# Nanobody edits against a UspA domain protein

The target is a UspA domain protein from Nitrosotalea: MFKHIFVPYDGSNYSKHAFQVALEIATKFGSKITLVTCLFRPPEDESFYISEHIKNMDSLKNNAIIDLARLQEIAKVNKISADVHVMSCNSAVEALTTFANSNKVDLIVMGTRGNTGFKPLLLGSVSIGVSQHATCPILLVK

The starting nanobody, numbered sequentially rather than by an antibody scheme, is: QVQLQESGGGLVQAGGSLRLSCAASGSISSDDWVGWYRQAPGKQREFVAISLSLQNVYAGSVKGRFTISRDNAKNTVYLQMNSLEPEDTAVYYCNVDTDYGDYWGQGTQVTVSA

Folding the sequences together gives this model.
Amino acid sequence: MFKHIFVPYDGSNYSKHAFQVALEIATKFGSKITLVTCLFRPPEDESFYISEHIKNMDSLKNNAIIDLARLQEIAKVNKISADVHVMSCNSAVEALTTFANSNKVDLIVMGTRGNTGFKPLLLGSVSIGVSQHATCPILLVK
Amino acid sequence: QVQLQESGGGLVQAGGSLRLSCAASGSISSDDWVGWYRQAPGKQREFVAISLSLQNVYAGSVKGRFTISRDNAKNTVYLQMNSLEPEDTAVYYCNVDTDYGDYWGQGTQVTVSA
């Protein structure tokens, strides 16, 4: 049944909880996990900042790779195979749902919110959008 | 911004024990991940122990000898290090990963003599 679990990760405690829940499910079902971080792509029409923009994106990508490698090591200690990906995104909803559909993911486990702050919304816009557009079951973790 | 300060390092003979402490200037939530990393001279920083919300995870080289714990009421993270070996010699860094940021201490030296 759940053989391929997809976990969007943004460093928030919500996404950390989602990853821990995914580990529990993967242990019981013998699943593999795919972790994905979306990096938000700033506008590229400002020529005065091109070199600084390139350095900032490289730094953000490297930091995301390091963070995901830590999660990959945690999965490995729990005997779970985990693939990690960093994507440049204009829309997290579109990127995450396209990735899940194209890679035959059979469960999405994600946080109810991301790292956008303290708004009193019950669900973040990404979790709502993914729930509406995903073609497999989704588990939202508080 | 959280500031972290490690203490409890020092010189110890092989087979001995040390307890590292890490004091945080702000609150540590039970949902925050806390951890210890180390860096030996000429090597890259490596994972030692992480306390997740539901479980603790240890590097294979320290499993069974080291124990991570925390006291959230005191905003303090601990690493109990037993059966120390010369290969454990390194600067040990405290890490707290929160919703507001990923914070690191400045490190405490642990030296294990044969």
């Amino acid at each position: 049944m759940f053989k391929h679990i997809f976990v969007p990760y943004d460093g928030s405690n919500y996404s950390k909880h989602a990853f821990q829940v995914a580990l529990e499910i993967a242990t019981k079902f013998g699943s593999k996990i795919t972790l994905v971080t979306c990096l938000f792509r700033p506008p590229e029409d400002e020529s005065f900042y091109i070199s600084e923009h390139i350095k900032n994106m490289d730094s953000l990508k490297n930091n995301a790779i390091i963070d995901l490698a830590r999660l990959q090591e945690i999965a490995k200690v729990n005997k779970i195979s985990a693939d990690v990906h960093v994507m440049s995104c204009n829309s997290a909803v579109e990127a995450l749902t396209t990735f899940a559909n194209s890679n035959k993911v059979d469960l999405i486990v994600m946080g109810t919110r991301g790292n956008t702050g303290f708004k009193p919304l019950l669900l973040g816009s990404v979790s709502i959008g993914v729930s509406q557009h995903a073609t497999c079951p989704i588990l939202l973790v508080k | 911004q959280v500031q972290l300060q490690e203490s409890g390092g020092g010189l110890v003979q092989a087979g001995g024990s040390l307890r590292l402490s890490c004091a945080a200037s702000g609150s540590i939530s039970s949902d925050d991940w806390v951890g210890w990393y180390r860096q030996a001279p000429g090597k890259q920083r490596e994972f030692v122990a992480i306390s997740l919300s539901l479980q603790n995870v240890y590097a294979g080289s320290v499993k069974g000898r080291f124990t991570i714990s925390r006291d959230n009421a005191k905003n303090t993270v601990y690493l109990q290090m037993n059966s120390l070996e010369p290969e454990d010699t390194a600067v040990y860094y405290c890490n707290v990963d929160t919703d507001y940021g990923d914070y690191w201490g400045q490190g405490t030296q642990v030296t294990v003599s044969a």

All structures and changes in binding described here are predictions, not measurements.

## Around the target's Lys16 and Gln20

What happens with aspartate in place of the binder's Thr98, a CDR3 residue that only grazes the target's Lys16?

The result is a poorer predicted binder, with no reliable docked arrangement. A nearby lysine might seem to invite an acid, but a charge between the binder's Asp97 and Asp99 may crowd the loop with like charges.

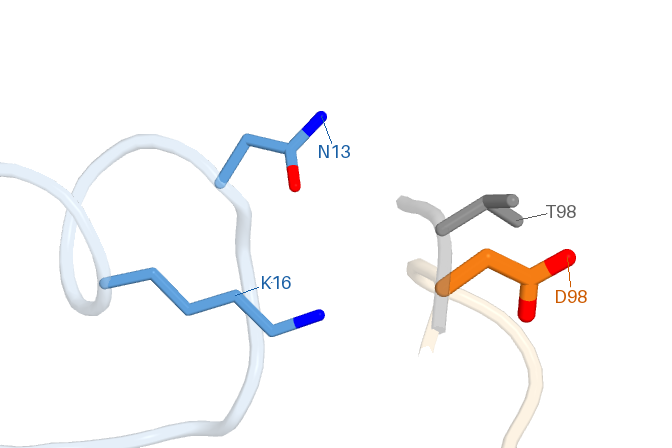
Aspartate (orange) in place of Thr98 (gray), with the target's Asn13 and Lys16 (blue). Throughout, dashed lines are the polar contacts of just the one model drawn; a bond that most other predictions lack is treated as absent in the text.

What about tryptophan in place of Leu54 in CDR2, which rests against the target's Gln20 and shares a backbone hydrogen bond with it?

Predicted binding is about the same, so leucine stays. The ring still lies on Gln20, without the hydrogen bond. The binder's Phe47 and Gln55 reach the target's Glu73 and Asn78, while its Asp31 loses hold of Asn13 and His17, so gains and losses may cancel.

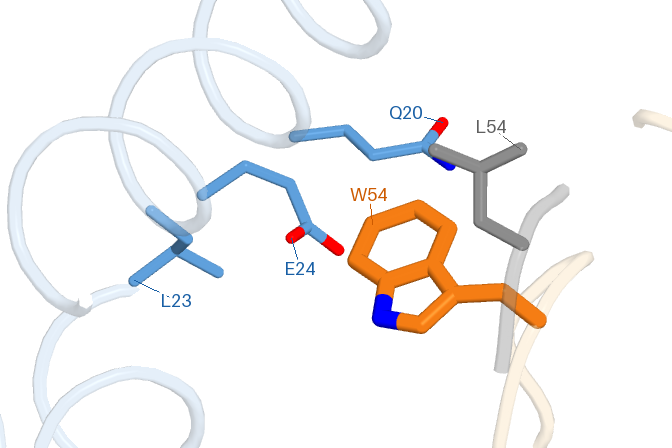
Tryptophan in place of Leu54, with the target's Gln20, Leu23 and Glu24.

Can isoleucine stand in for CDR2's Leu52, which sits against the target's Gln20 and Ile74?

This makes a poorer predicted binder, and its position on the target is uncertain. Isoleucine is just as hydrophobic but branches nearer the backbone, so shape probably matters here.

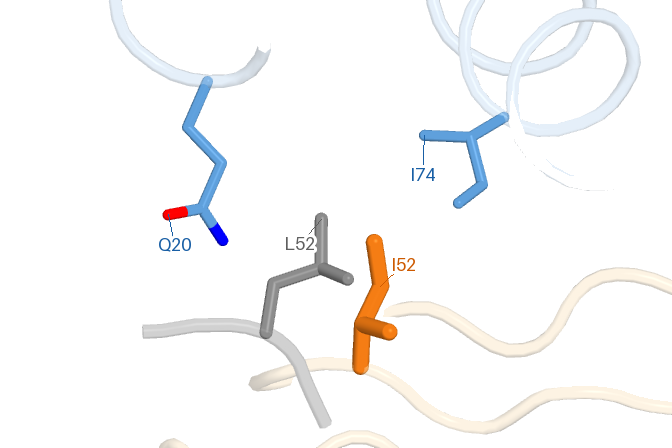
Isoleucine in place of Leu52, with the target's Gln20 and Ile74.

## The polar patch and its surroundings

What comes of histidine in place of Asp97 together with glutamine in place of Asp99? In CDR3, Asp97 forms salt bridges with the target's Lys16 and Arg70 and a backbone hydrogen bond with Lys16. Asp99 touches the target's Asn13 and hydrogen-bonds to its backbone.

The pair gives a better predicted binder and becomes the working design. His97 keeps the backbone bond and both touches and hydrogen-bonds to Arg70, while Gln99 keeps the Asn13 contacts and adds Ser12. Neutral polar groups may cost less to bury than acids, though neither edit can take the credit alone.

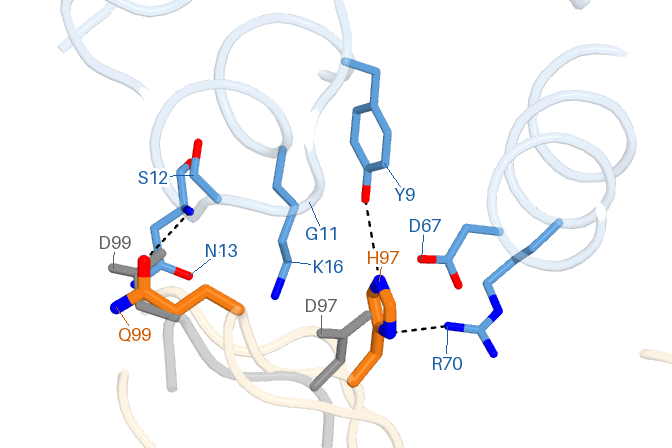
Histidine and glutamine in place of Asp97 and Asp99, with the target's Ser12, Asn13, Lys16 and Arg70.

How does the working design take asparagine in place of Ile50 and serine in place of Asp102? Ile50 in CDR2 leans on the target's Ile74, and Asp102 in CDR3 pairs with the target's Arg70 while lying near the like-charged Asp67.

It becomes a far poorer predicted binder, with no dependable placement. Losing a hydrophobic contact, a salt bridge or both could be responsible.

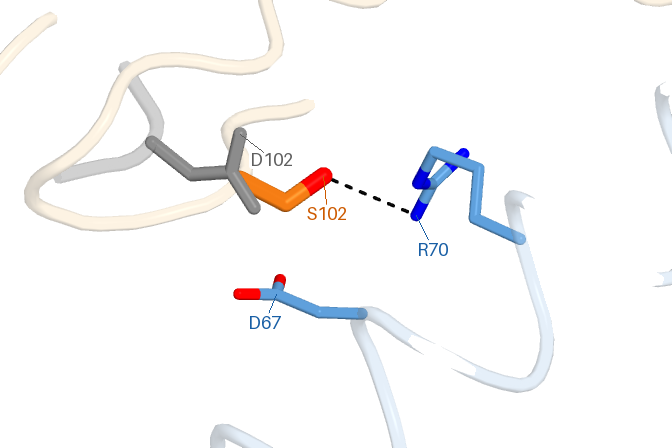
Serine in place of Asp102, with the target's Asp67 and Arg70.

What does tyrosine do in place of CDR1's Asp32, which now just brushes the target's Lys16?

A far poorer predicted binder results, again without a trustworthy complex. So light a contact does not explain this, although the ring may be too bulky for the loop.

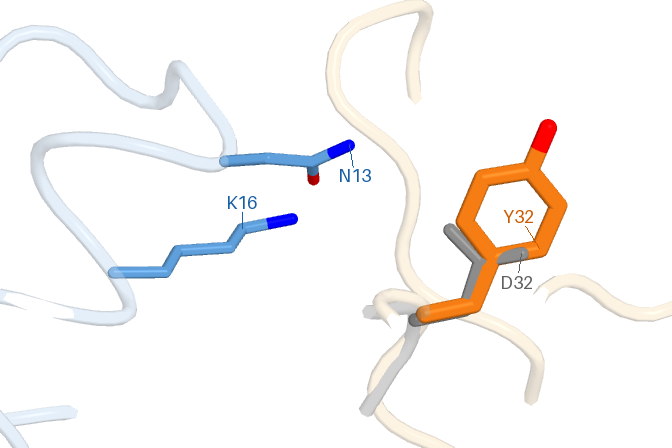
Tyrosine in place of Asp32, with the target's Asn13 and Lys16.

And leucine in place of Ala59 in CDR2, which scarcely reaches the target's Val77?

The prediction hardly moves, and alanine stays. Leucine also only skims Val77, suggesting that this position is too peripheral for extra hydrophobic bulk to count.

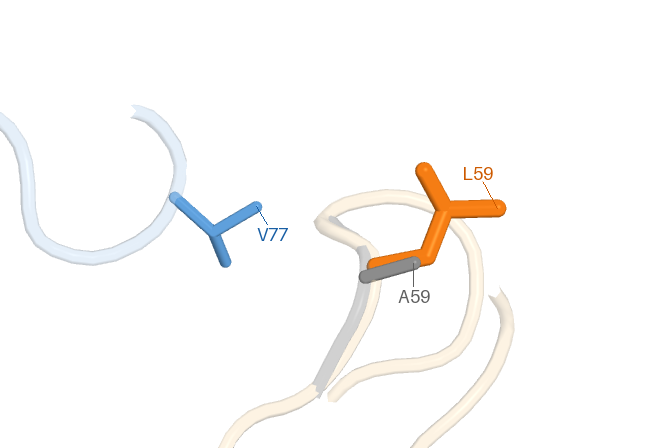
Leucine in place of Ala59, with the target's Val77.

## CDR3 by the target's Asn13, Lys16 and Arg70

What follows from asparagine in place of the binder's His97, which hydrogen-bonds to the target's Lys16 and Arg70 and lies against the latter?

This round yields a better predicted binder, and Asn97 is carried forward. Its side chain hydrogen-bonds to Lys16 and still touches Arg70. A compact, neutral amide may fit between these charged residues more comfortably than a ring.

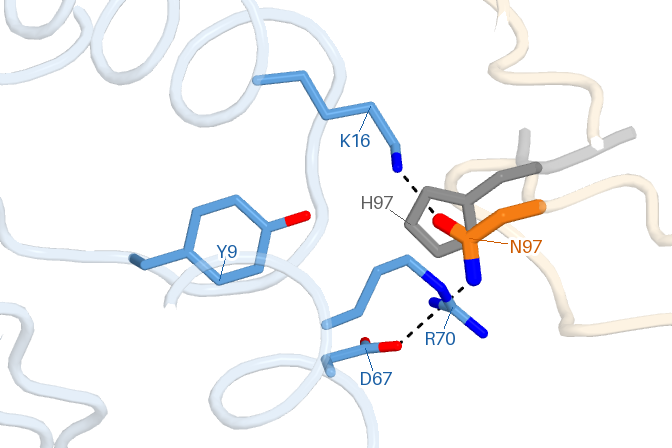
Asparagine in place of His97, with the target's Tyr9, Lys16, Asp67 and Arg70.

What if glycine takes the place of that Asn97, with its contacts to the target's Lys16 and Arg70?

The variant is a far poorer predicted binder and cannot be placed with confidence. Glycine leaves no side chain to meet either residue and may also loosen the loop.

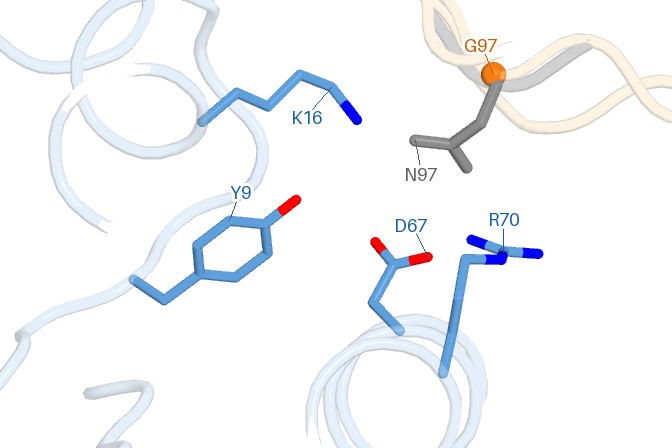
Glycine in place of Asn97, laid onto the earlier design's pose, with the target's Tyr9, Lys16, Asp67 and Arg70.

How does histidine fare in place of the binder's Gln99, which lies on the target's Ser12 and Asn13 and bonds to the Asn13 backbone?

It makes a poorer predicted binder, so glutamine stays. Histidine loses the hydrogen bond and only brushes the target's Gly11, Ser12, Asn13, Lys16 and Asn115. The stiff ring probably cannot aim a donor as flexible glutamine does.

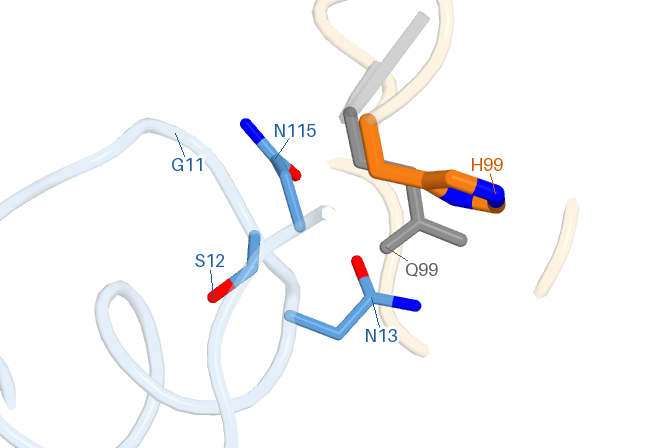
Histidine in place of Gln99, with the target's Gly11, Ser12, Asn13 and Asn115.

## The CDR loops across the helical face

With Asn97 and Gln99 present, what does tryptophan do in place of the binder's Leu54, still touching and backbone-bonded to the target's Gln20?

Here it gives a better predicted binder and joins the working design. Trp54 rests on Gln20 without the hydrogen bond. The binder's Trp33 shifts from Gln20 to Arg70, Gln55 bonds to the target's Asn78, and Asn97 gains a backbone bond with Lys16. Unlike in the earlier tryptophan round, the binder's Asp31 keeps its contacts, so the edited CDR3 may let the interface resettle at less cost.

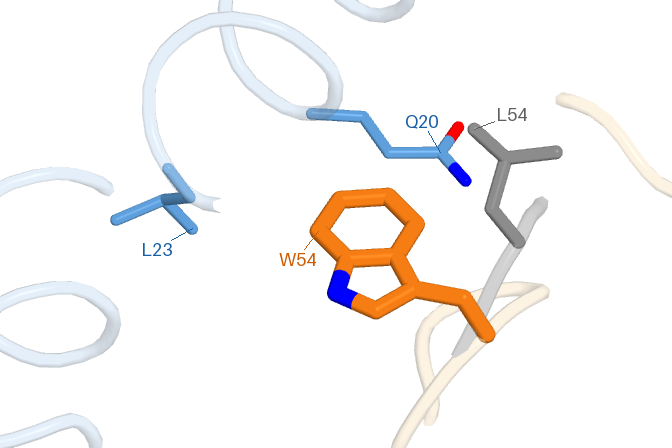
Tryptophan in place of Leu54, with the target's Gln20 and Leu23.

What about valine in place of Ile50 along with arginine in place of Asn97? The binder's Ile50 now touches the target's Arg70 and Ile74, while Asn97 bonds to Lys16 and Asp67 and lies against Arg70.

Together they produce a far poorer predicted binder. Val50 reaches only Ile74, and the binder's Trp33 also loses Arg70. Arg97 gains a salt bridge with Asp67 but brings positive charge close to Arg70. Thinner packing, repulsion or both may be to blame.

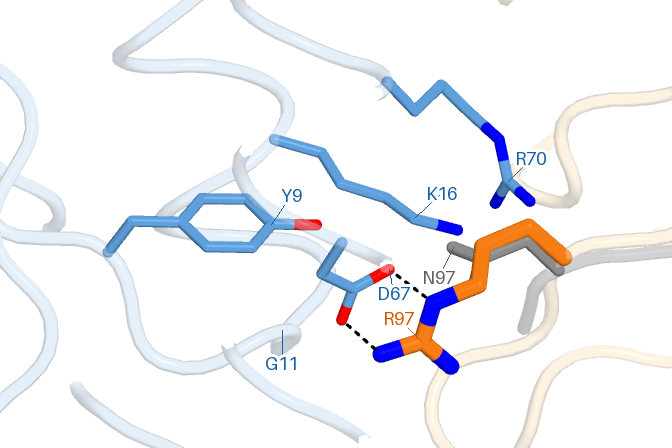
Arginine in place of Asn97, with the target's Lys16, Asp67 and Arg70.

What is the effect of serine in place of the binder's Thr98, in light contact with the target's Gly11 and Lys16?

It is neither a better nor a poorer predicted binder, and threonine remains. Serine grazes the same residues, so the methyl group seems to add little.

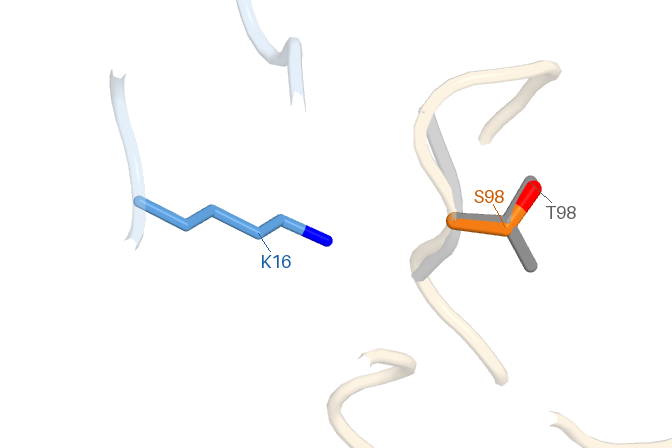
Serine in place of Thr98, with the target's Lys16.

And threonine in place of CDR1's Asp31, which touches the target's Asn13 and hydrogen-bonds to His17?

Predicted binding stays level, and aspartate is kept. Threonine loses the His17 bond and merely skims Asn13 and Lys16, so that bond appears dispensable.

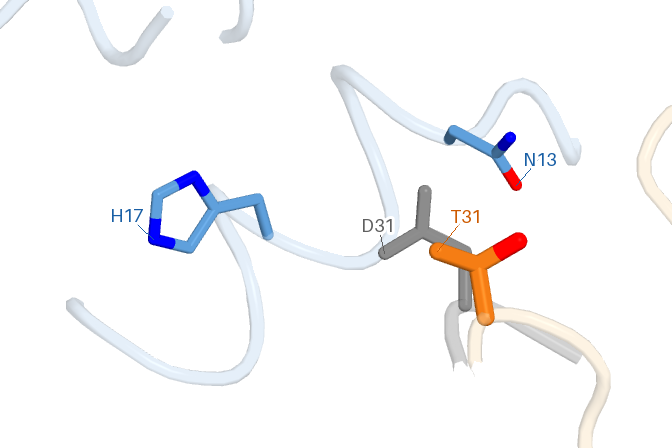
Threonine in place of Asp31, with the target's Asn13 and His17.

What happens with leucine back in place of Trp54 and aspartate back in place of Gln99? The binder's Trp54 rests on the target's Gln20, and Gln99 touches Ser12 and bonds to the Asn13 backbone.

The outcome is a far poorer predicted binder, and neither edit is kept. Leu54 regains its backbone bond and Asp99 matches glutamine's contacts, so contacts alone do not explain it. Giving up tryptophan's earlier gain probably contributes, and burying an acid may add to the cost.

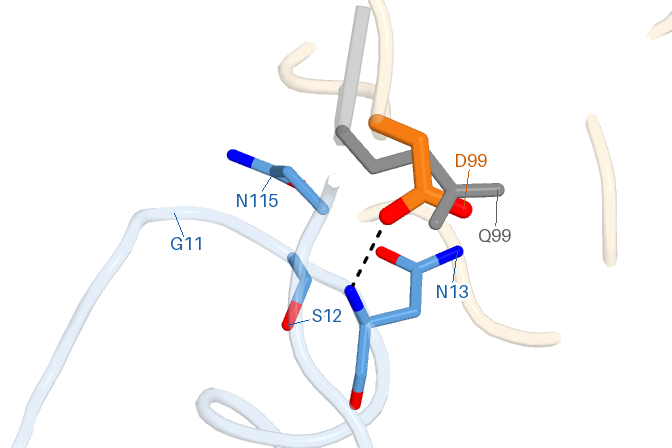
Aspartate in place of Gln99, with the target's Gly11, Ser12, Asn13 and Asn115.

## What this target wants from a binder

The best design carries Trp54, Asn97 and Gln99, and is a far better predicted binder than the start: QVQLQESGGGLVQAGGSLRLSCAASGSISSDDWVGWYRQAPGKQREFVAISLSWQNVYAGSVKGRFTISRDNAKNTVYLQMNSLEPEDTAVYYCNVNTQYGDYWGQGTQVTVSA

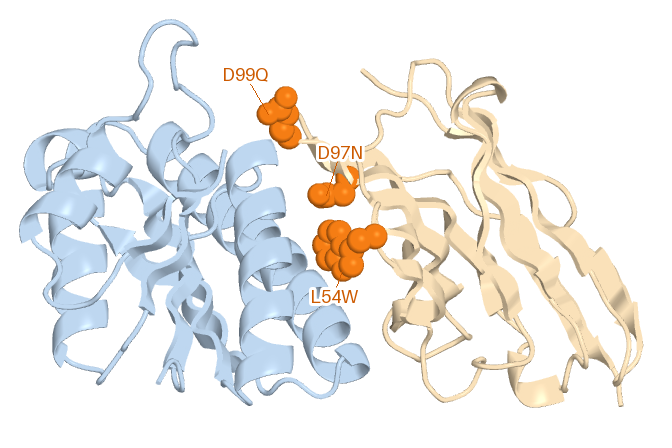
The final complex, with the target in pale blue, the binder in pale orange and the changed side chains as orange spheres.

The predictions favor hydrophobic cover for the target's helical face. The binder's Trp33 spans Lys16, Phe19, Arg70, Leu71 and Ile74, with Ile50 and Leu52 also on Ile74, and Phe47 and Val57 on Val77. Tryptophan at 54 suits the target's Gln20, but shows an advantage only with the edited CDR3.

In CDR3 they favor neutral amides: asparagine at 97 among the target's Lys16, Asp67 and Arg70, and glutamine at 99 against the Asn13 backbone. The binder's Asp102 and framework Tyr37 supply further polar partners for Arg70.

Binder positions 31, 59 and 98 tolerate the uncharged replacements tried. The predictions argue against aspartate at 98, isoleucine at 52, tyrosine at 32, glycine at 97 and histidine at 99. Asparagine or valine at 50, serine at 102, arginine at 97 and a return to aspartate at 99 are also suspect, though each fared badly only as half of a pair.